Biochemist: The target is a DUF4219 domain-containing protein from Chlorella variabilis, or possibly one domain of it: MTTDGTSGISVERLDWNNYPAWAANMKFFLTTKKCWHMVIHTEPAANAEDRKADELALSYIGLCVKPVHQPTILRCTTSNQAWTTLQETFAAKTFARKLQLRRDLNSLKMC

The starting binder is a nanobody: QVQLVESGGGLVQPGRSLRLSCAASGYIFSSRGMAWYRQAPGKQRELVASILSNGEPIYADSVKGRFTISRDNGKNTVYLQMNSLKPEDTAVYYCNVLFNDYWGQGTQVTVSS

Predicted structure:
């Protein structure tokens, strides 16, 4: 069991245009830190080990979000709540940005 | 009701050190993770370091190797030792319970020649 909390984080910070890659990379990262199970856990932690895993996941999620977006999760008390909030906020906006880029490209081609 | 009082800020030259303290009350200190945030003028508040309830520290890349977070459960206090300070570390520093909406007044850190 690894308790390495001082290692560098290599996941790119979450912003409007990288949610799918961020989510995939973050899931793998949190799995290697043995705390992904709390991100998908919808009920409160039942024991001290799970509370610590939840705190760890929440801390890593917060560190991998650009500062401008950190207020979105400041009221979240669990990693599941933070993850769900980020998914709802950024997945839809990433899709909208991809649609806008496709329209811009089509307009340029017509020139 | 959570209460947080930050102290230890000041004006220092680049390359110097400061130690921030945060006295916490109104909850069971040893059962919660704690964090330090900072907000530079004109910028958003950002997470700098956290310390889990078991004492495990986690750092933002920008401060790793220079800052050390620690806690003393006997004194209900969390600390941030800031070494090798840079002008870009200039900010108001806040402590908080990990990812919660409770804020103290913060403590100003200014790093300039």
């Amino acid at each position: 069991m690894t308790t390495d909390g001082t290692s560098g984080i290599s996941v790119e910070r979450l912003d409007w245009n990288n949610y799918p890659a961020w989510a995939a990379n973050m899931k793998f990262f949190l799995t290697t830190k043995k705390c992904w199970h709390m991100v998908i856990h919808t009920e409160p932690a039942a024991n001290a080990e799970d509370r610590k895993a939840d705190e760890l996941a929440l801390s890593y999620i917060g560190l991998c979000v650009k500062p401008v977006h950190q207020p979105t999760i400041l009221r979240c008390t669990t990693s599941n709540q933070a993850w769900t909030t980020l998914q709802e906020t950024f997945a839809a906006k990433t899709f909208a940005r991809k649609l806008q880029l496709r329209r811009d490209l089509n307009s340029l081609k017509m020139c | 009701q959570v209460q947080l009082v930050e102290s230890g800020g000041g004006l220092v030259q680049p390359g110097r050190s400061l130690r921030l303290s945060c006295a916490a009350s109104g909850y069971i200190f040893s059962s919660r993770g704690m964090a330090w945030y900072r907000q530079a003028p004109g910028k958003q508040r950002e997470l700098v370091a956290s310390i889990l309830s078991n004492g495990e520290p986690i750092y933002a890349d920008s401060v790793k190797g220079r800052f050390t977070i620690s806690r003393d459960n006997g004194k209900n206090t969390v600390y941030l030792q800031m070494n090798s300070l840079k002008p870009e570390d200039t900010a108001v520093y806040y402590c908080n319970v990990l990812f919660n909406d409770y804020w103290g007044q913060g403590t100003q850190v200014t790093v300039s020649s």

How does it sit?

Structural biologist: All the structures and outcomes here are computed, and none is measured. With each chain numbered sequentially, CDR1 and CDR2 meet the target helix bearing K52, E55, L56 and S59. CDR3 reaches from that helix to target L74 and R75, while the framework rests against target L63, P67 and V68.

Biochemist: Take R32Y in CDR1, where the arginine only grazes target E55.

Structural biologist: The mutant is a poorer predicted binder, with no reliable pose. So faint an original contact does not explain why.

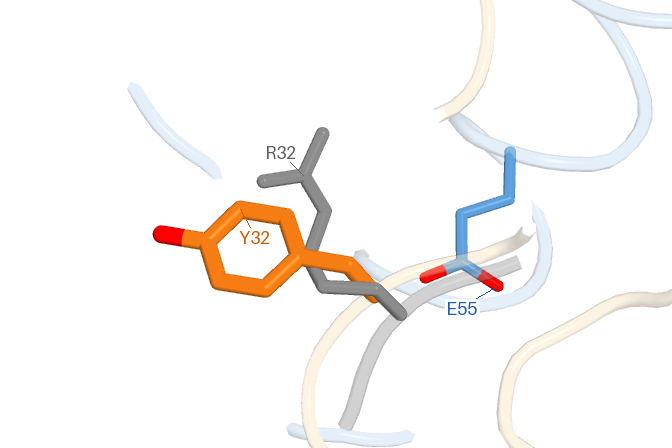
R32Y beside target E55, with the old side chain gray, the new one orange and target residues blue. These views use one predicted model apiece and draw its polar contacts as dashes; some don't hold up in repeat predictions, and the text doesn't count them.

Biochemist: What about Y59W in CDR2? That tyrosine just brushes target L63.

Structural biologist: It too is a poorer predicted binder, and it cannot be placed with confidence. The larger ring may be hard to accommodate.

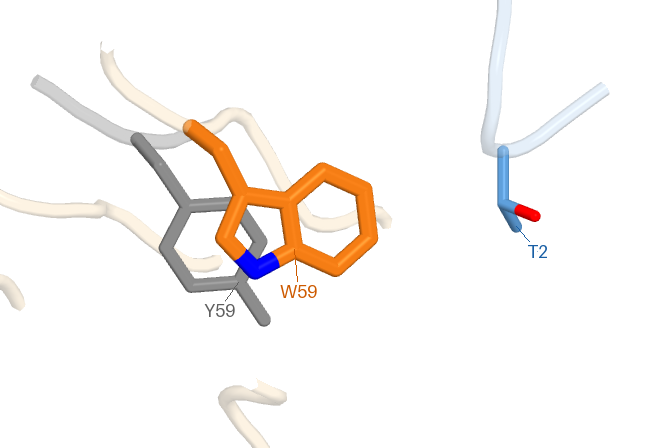
Y59W with target T2.

Biochemist: N54 in CDR2 lies against target K52. How does N54D fare?

Structural biologist: This one is a better predicted binder and becomes the parent sequence. Aspartate keeps the packing and adds a salt bridge to K52, the likely source of the gain. Binder L47 also picks up target G62.

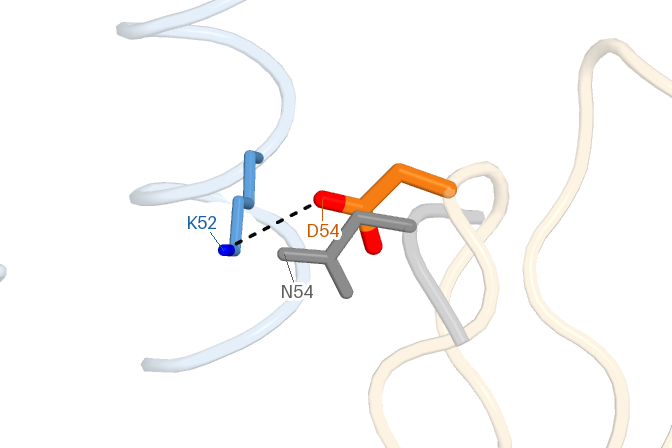
N54D with target K52.

Biochemist: In CDR3, F99 rests on target L58, G62, I73 and L74. What does F99L do?

Structural biologist: It makes a far better predicted binder, so it is carried forward. Leucine packs on target D54, E55, L58 and T77. Binder Y37 gains target L74, and binder R32 now lies against target R51, despite their like charges. The smaller side chain seems to let the nanobody settle differently.

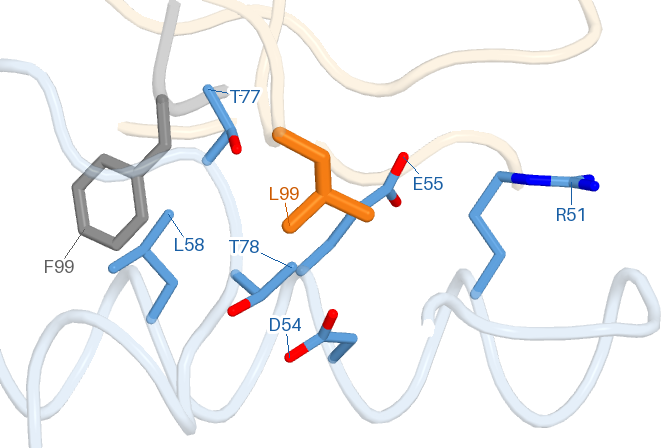
F99L among target R51, D54, E55, L58, T77 and T78, with the old binder laid onto the new pose.

Biochemist: Suppose L99Y replaces the leucine touching target D54, E55, L58 and T77.

Structural biologist: That gives a much poorer predicted binder. Tyrosine hydrogen-bonds to the target's E55 backbone and reaches T78, but binder R32 and Q44 lose target R51 and P71. The ring probably disturbs the overall fit.

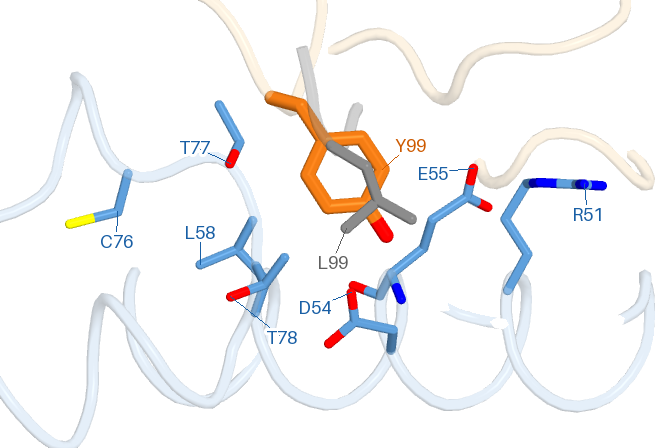
L99Y among target R51, D54, E55, L58, T77 and T78.

Biochemist: And L99K, replacing the same leucine beside target D54 and E55?

Structural biologist: Again, a far poorer predicted binder. Lysine forms a salt bridge with target D54, yet the same R51 and P71 contacts disappear. Shape appears to matter more here than charge pairing.

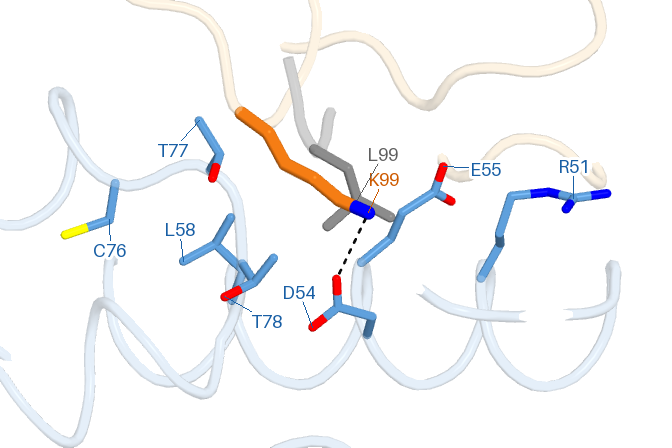
L99K among target R51, D54, E55, L58 and T77.

Biochemist: What happens with R32Y in the current parent sequence, where the arginine packs on target R51?

Structural biologist: This time the mutant is a better predicted binder, and it takes over as the parent sequence. Tyrosine packs on R51 without the repulsion, and binder S31 gains a backbone hydrogen bond to R51. The mutation's value apparently depends on its neighbors: earlier, there was no such repulsion to relieve.

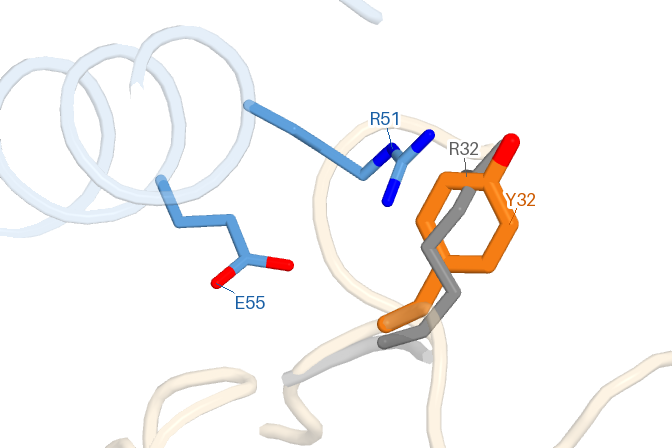
R32Y with target R51 and E55.

Biochemist: Next door, G33 hydrogen-bonds through its backbone to target E55. What of G33L?

Structural biologist: The result is a much poorer predicted binder. The bond goes, leucine only skims target E55 and S59, and binder Y32, Q44 and R45 lose target contacts, though others form. Glycine likely permits a close approach that leucine blocks.

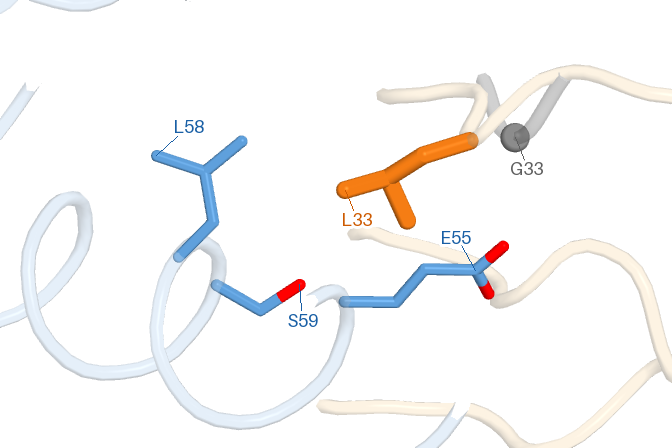
G33L near target E55, L58 and S59, with the old binder laid onto the new pose.

Biochemist: Binder D54 pairs with target K52. How does D54Y compare?

Structural biologist: It is a poorer predicted binder. Tyrosine still packs on K52 but cannot form the salt bridge, and binder L52 and E56 also lose hold of that lysine. Together with the asparagine result, this suggests the negative charge matters.

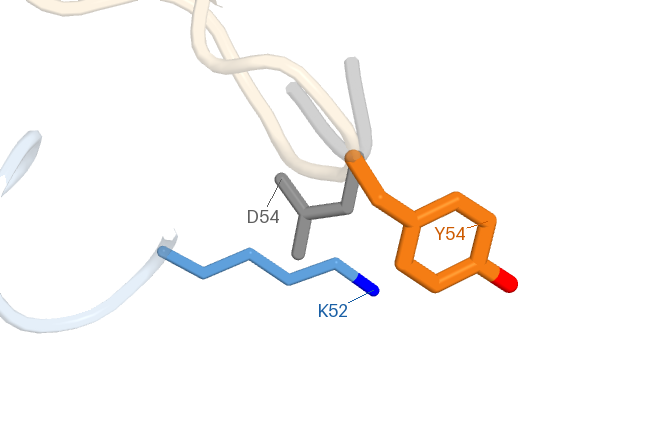
D54Y with target K52.

Biochemist: Now S50L in CDR2, where the serine hydrogen-bonds to target S59.

Structural biologist: The mutant is a far poorer predicted binder, and no dependable pose emerges. Leucine has no hydroxyl for that bond and probably crowds the helix.

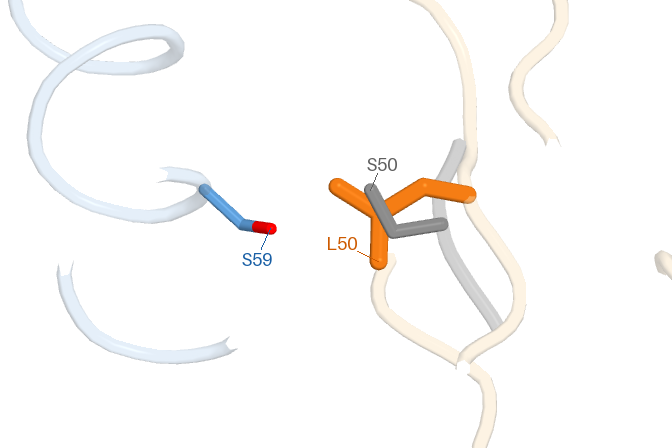
S50L with target S59.

Biochemist: I58 in CDR2 leans on target L56 and Y60. And with I58L?

Structural biologist: It is about as good a predicted binder, so the parent sequence stays. Leucine keeps both contacts and adds target L63. Either isomer seems to suit this hydrophobic patch.

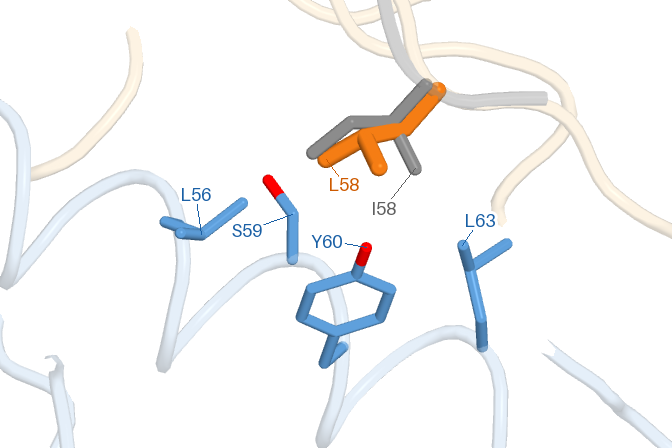
I58L with target L56, S59, Y60 and L63.

Biochemist: In the present pose, L99 touches target R51, D54 and E55. What does restoring phenylalanine with L99F do?

Structural biologist: It yields a much poorer predicted binder, with no trustworthy pose. As with tyrosine, the ring is probably too bulky for the fit that leucine allows.

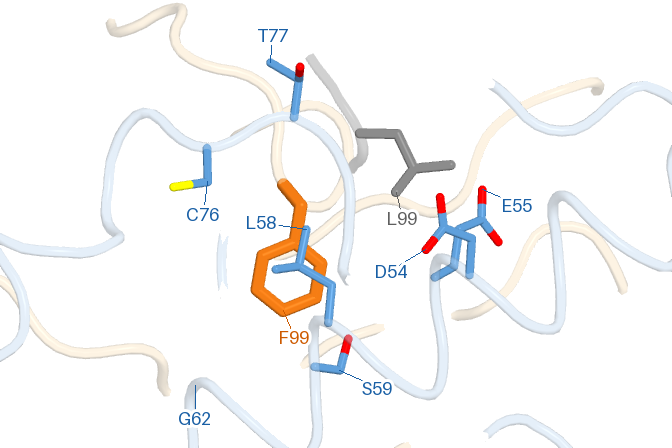
L99F near target D54, E55, L58 and T77, with the mutant laid onto the earlier design's pose.

Biochemist: Its neighbor L98 packs on target E55. What about L98F?

Structural biologist: That is a poorer predicted binder. Phenylalanine adds target L58, but binder L99 loses target D54 and E55. The new contact seems to come at its neighbor's expense.

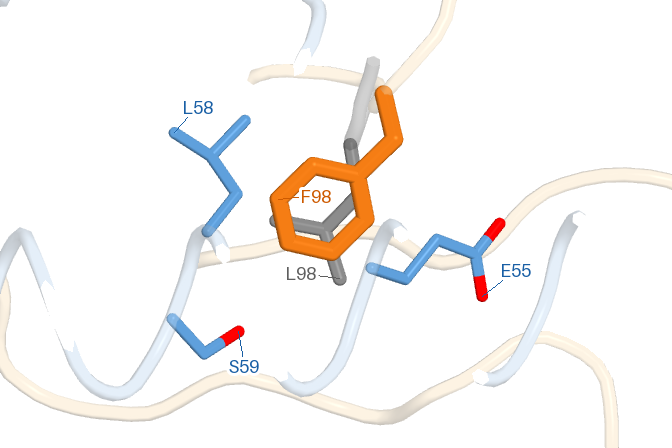
L98F with target E55, L58 and S59.

Biochemist: Back in CDR1, S31 makes a backbone hydrogen bond to target R51. How does S31E do?

Structural biologist: It is neither a better nor a poorer predicted binder. The backbone bond persists, and the glutamate forms no salt bridge with R51.

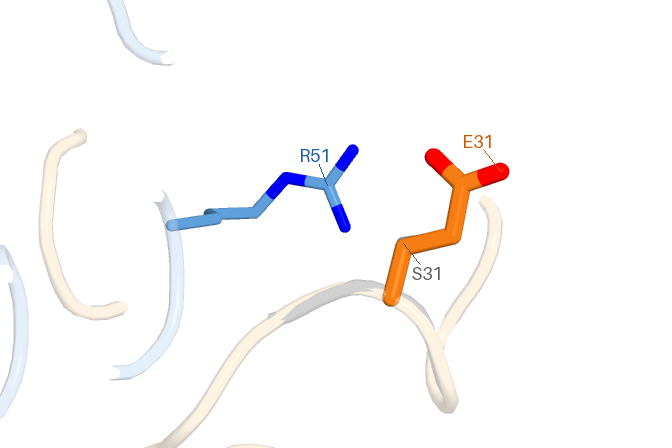
S31E with target R51.

Biochemist: And S31G, at that same contact with target R51?

Structural biologist: Another comparable predicted binder, with the bond intact. The backbone appears to do the work here. The parent sequence keeps serine.

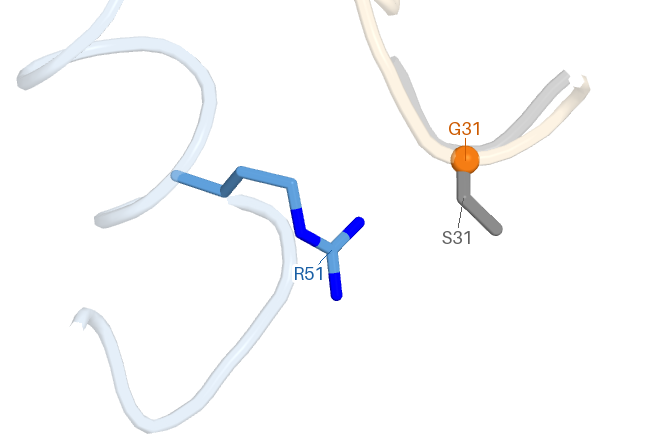
S31G with target R51.

Biochemist: L52 in CDR2 sits on target K52, E55 and L56. What happens with L52I?

Structural biologist: As a predicted binder it is roughly level, and leucine stays. Isoleucine keeps all three contacts. Binder E56 loses its salt bridge to target K52, suggesting that this pairing is dispensable.

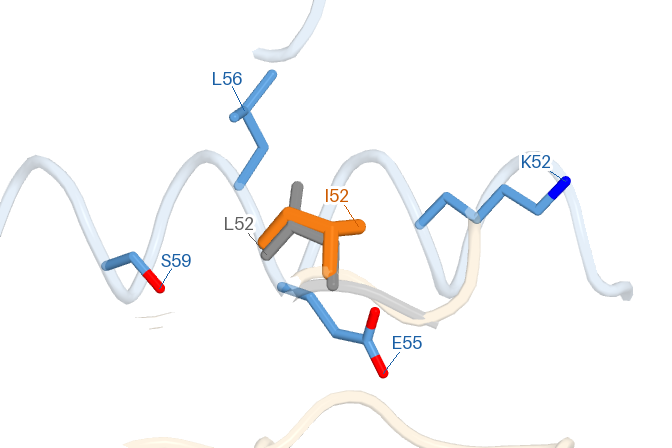
L52I with target K52, E55, L56 and S59.

Biochemist: Consider L99G, removing the side chain that meets target R51, D54 and E55.

Structural biologist: This is a far poorer predicted binder. Glycine makes only glancing contact with target L58, C76 and T77. Binder S31 and Y32 lose target R51, and binder R45 loses target L74. Leucine's bulk likely supports the surrounding interface.

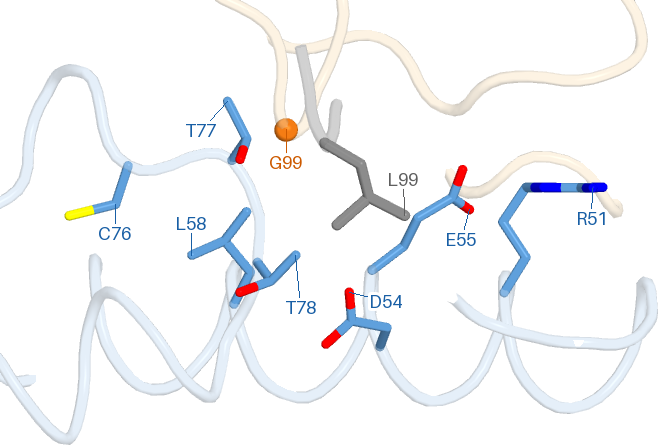
L99G among target R51, D54, E55, L58, C76 and T77.

Biochemist: What about L52E, replacing the leucine on target K52, E55 and L56?

Structural biologist: It is a much poorer predicted binder and has no convincing pose. Although a lysine is nearby, glutamate would bring a like charge close to target E55 and cover target L56 poorly.

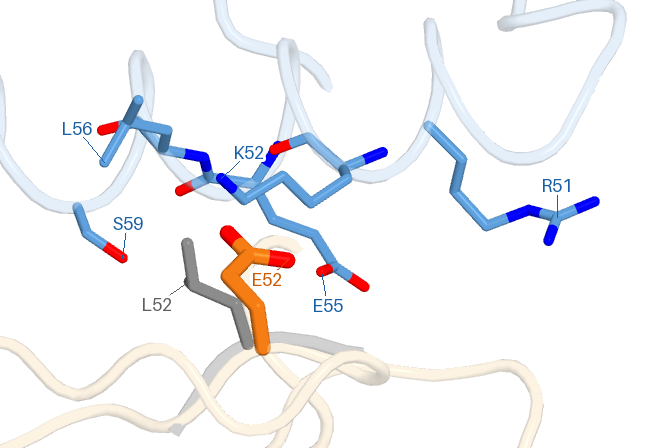
L52E near target R51, K52, E55, L56 and S59, with the mutant laid onto the earlier design's pose.

Biochemist: Which design comes out best overall?

Structural biologist: The one carrying N54D, F99L and R32Y. It is a far better predicted binder than the start, with a confidently modelled interface: QVQLVESGGGLVQPGRSLRLSCAASGYIFSSYGMAWYRQAPGKQRELVASILSDGEPIYADSVKGRFTISRDNGKNTVYLQMNSLKPEDTAVYYCNVLLNDYWGQGTQVTVSS

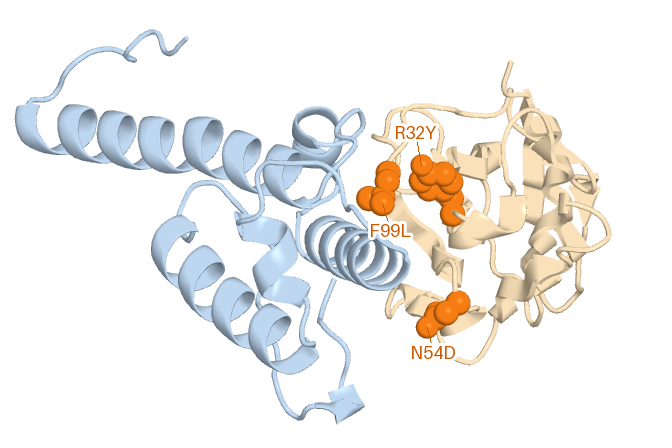
The final complex, with the target pale blue, the binder pale orange and the side chains that differ from the start as orange spheres.

Biochemist: So what does this target want from a binder?

Structural biologist: The predictions favor a close fit along the target helix from R51 to Y60. On the binder, that means leucine at 99 and 98, leucine or isoleucine at 52 and 58, and aspartate at 54 facing target K52. Tyrosine at 32 is favored once that position lies against target R51. G33 and S50 are best left small, preserving hydrogen bonds to target E55 and S59, while position 31 tolerates different side chains.

The modelled interface also has binder S53 bonding to target E55, framework residues covering target L74, and binder D101 pairing with target R75, though no mutation tests these. The predictions argue against aromatic rings at 98 or 99, lysine or glycine at 99, bulk at 33 or 50, and glutamate at 52.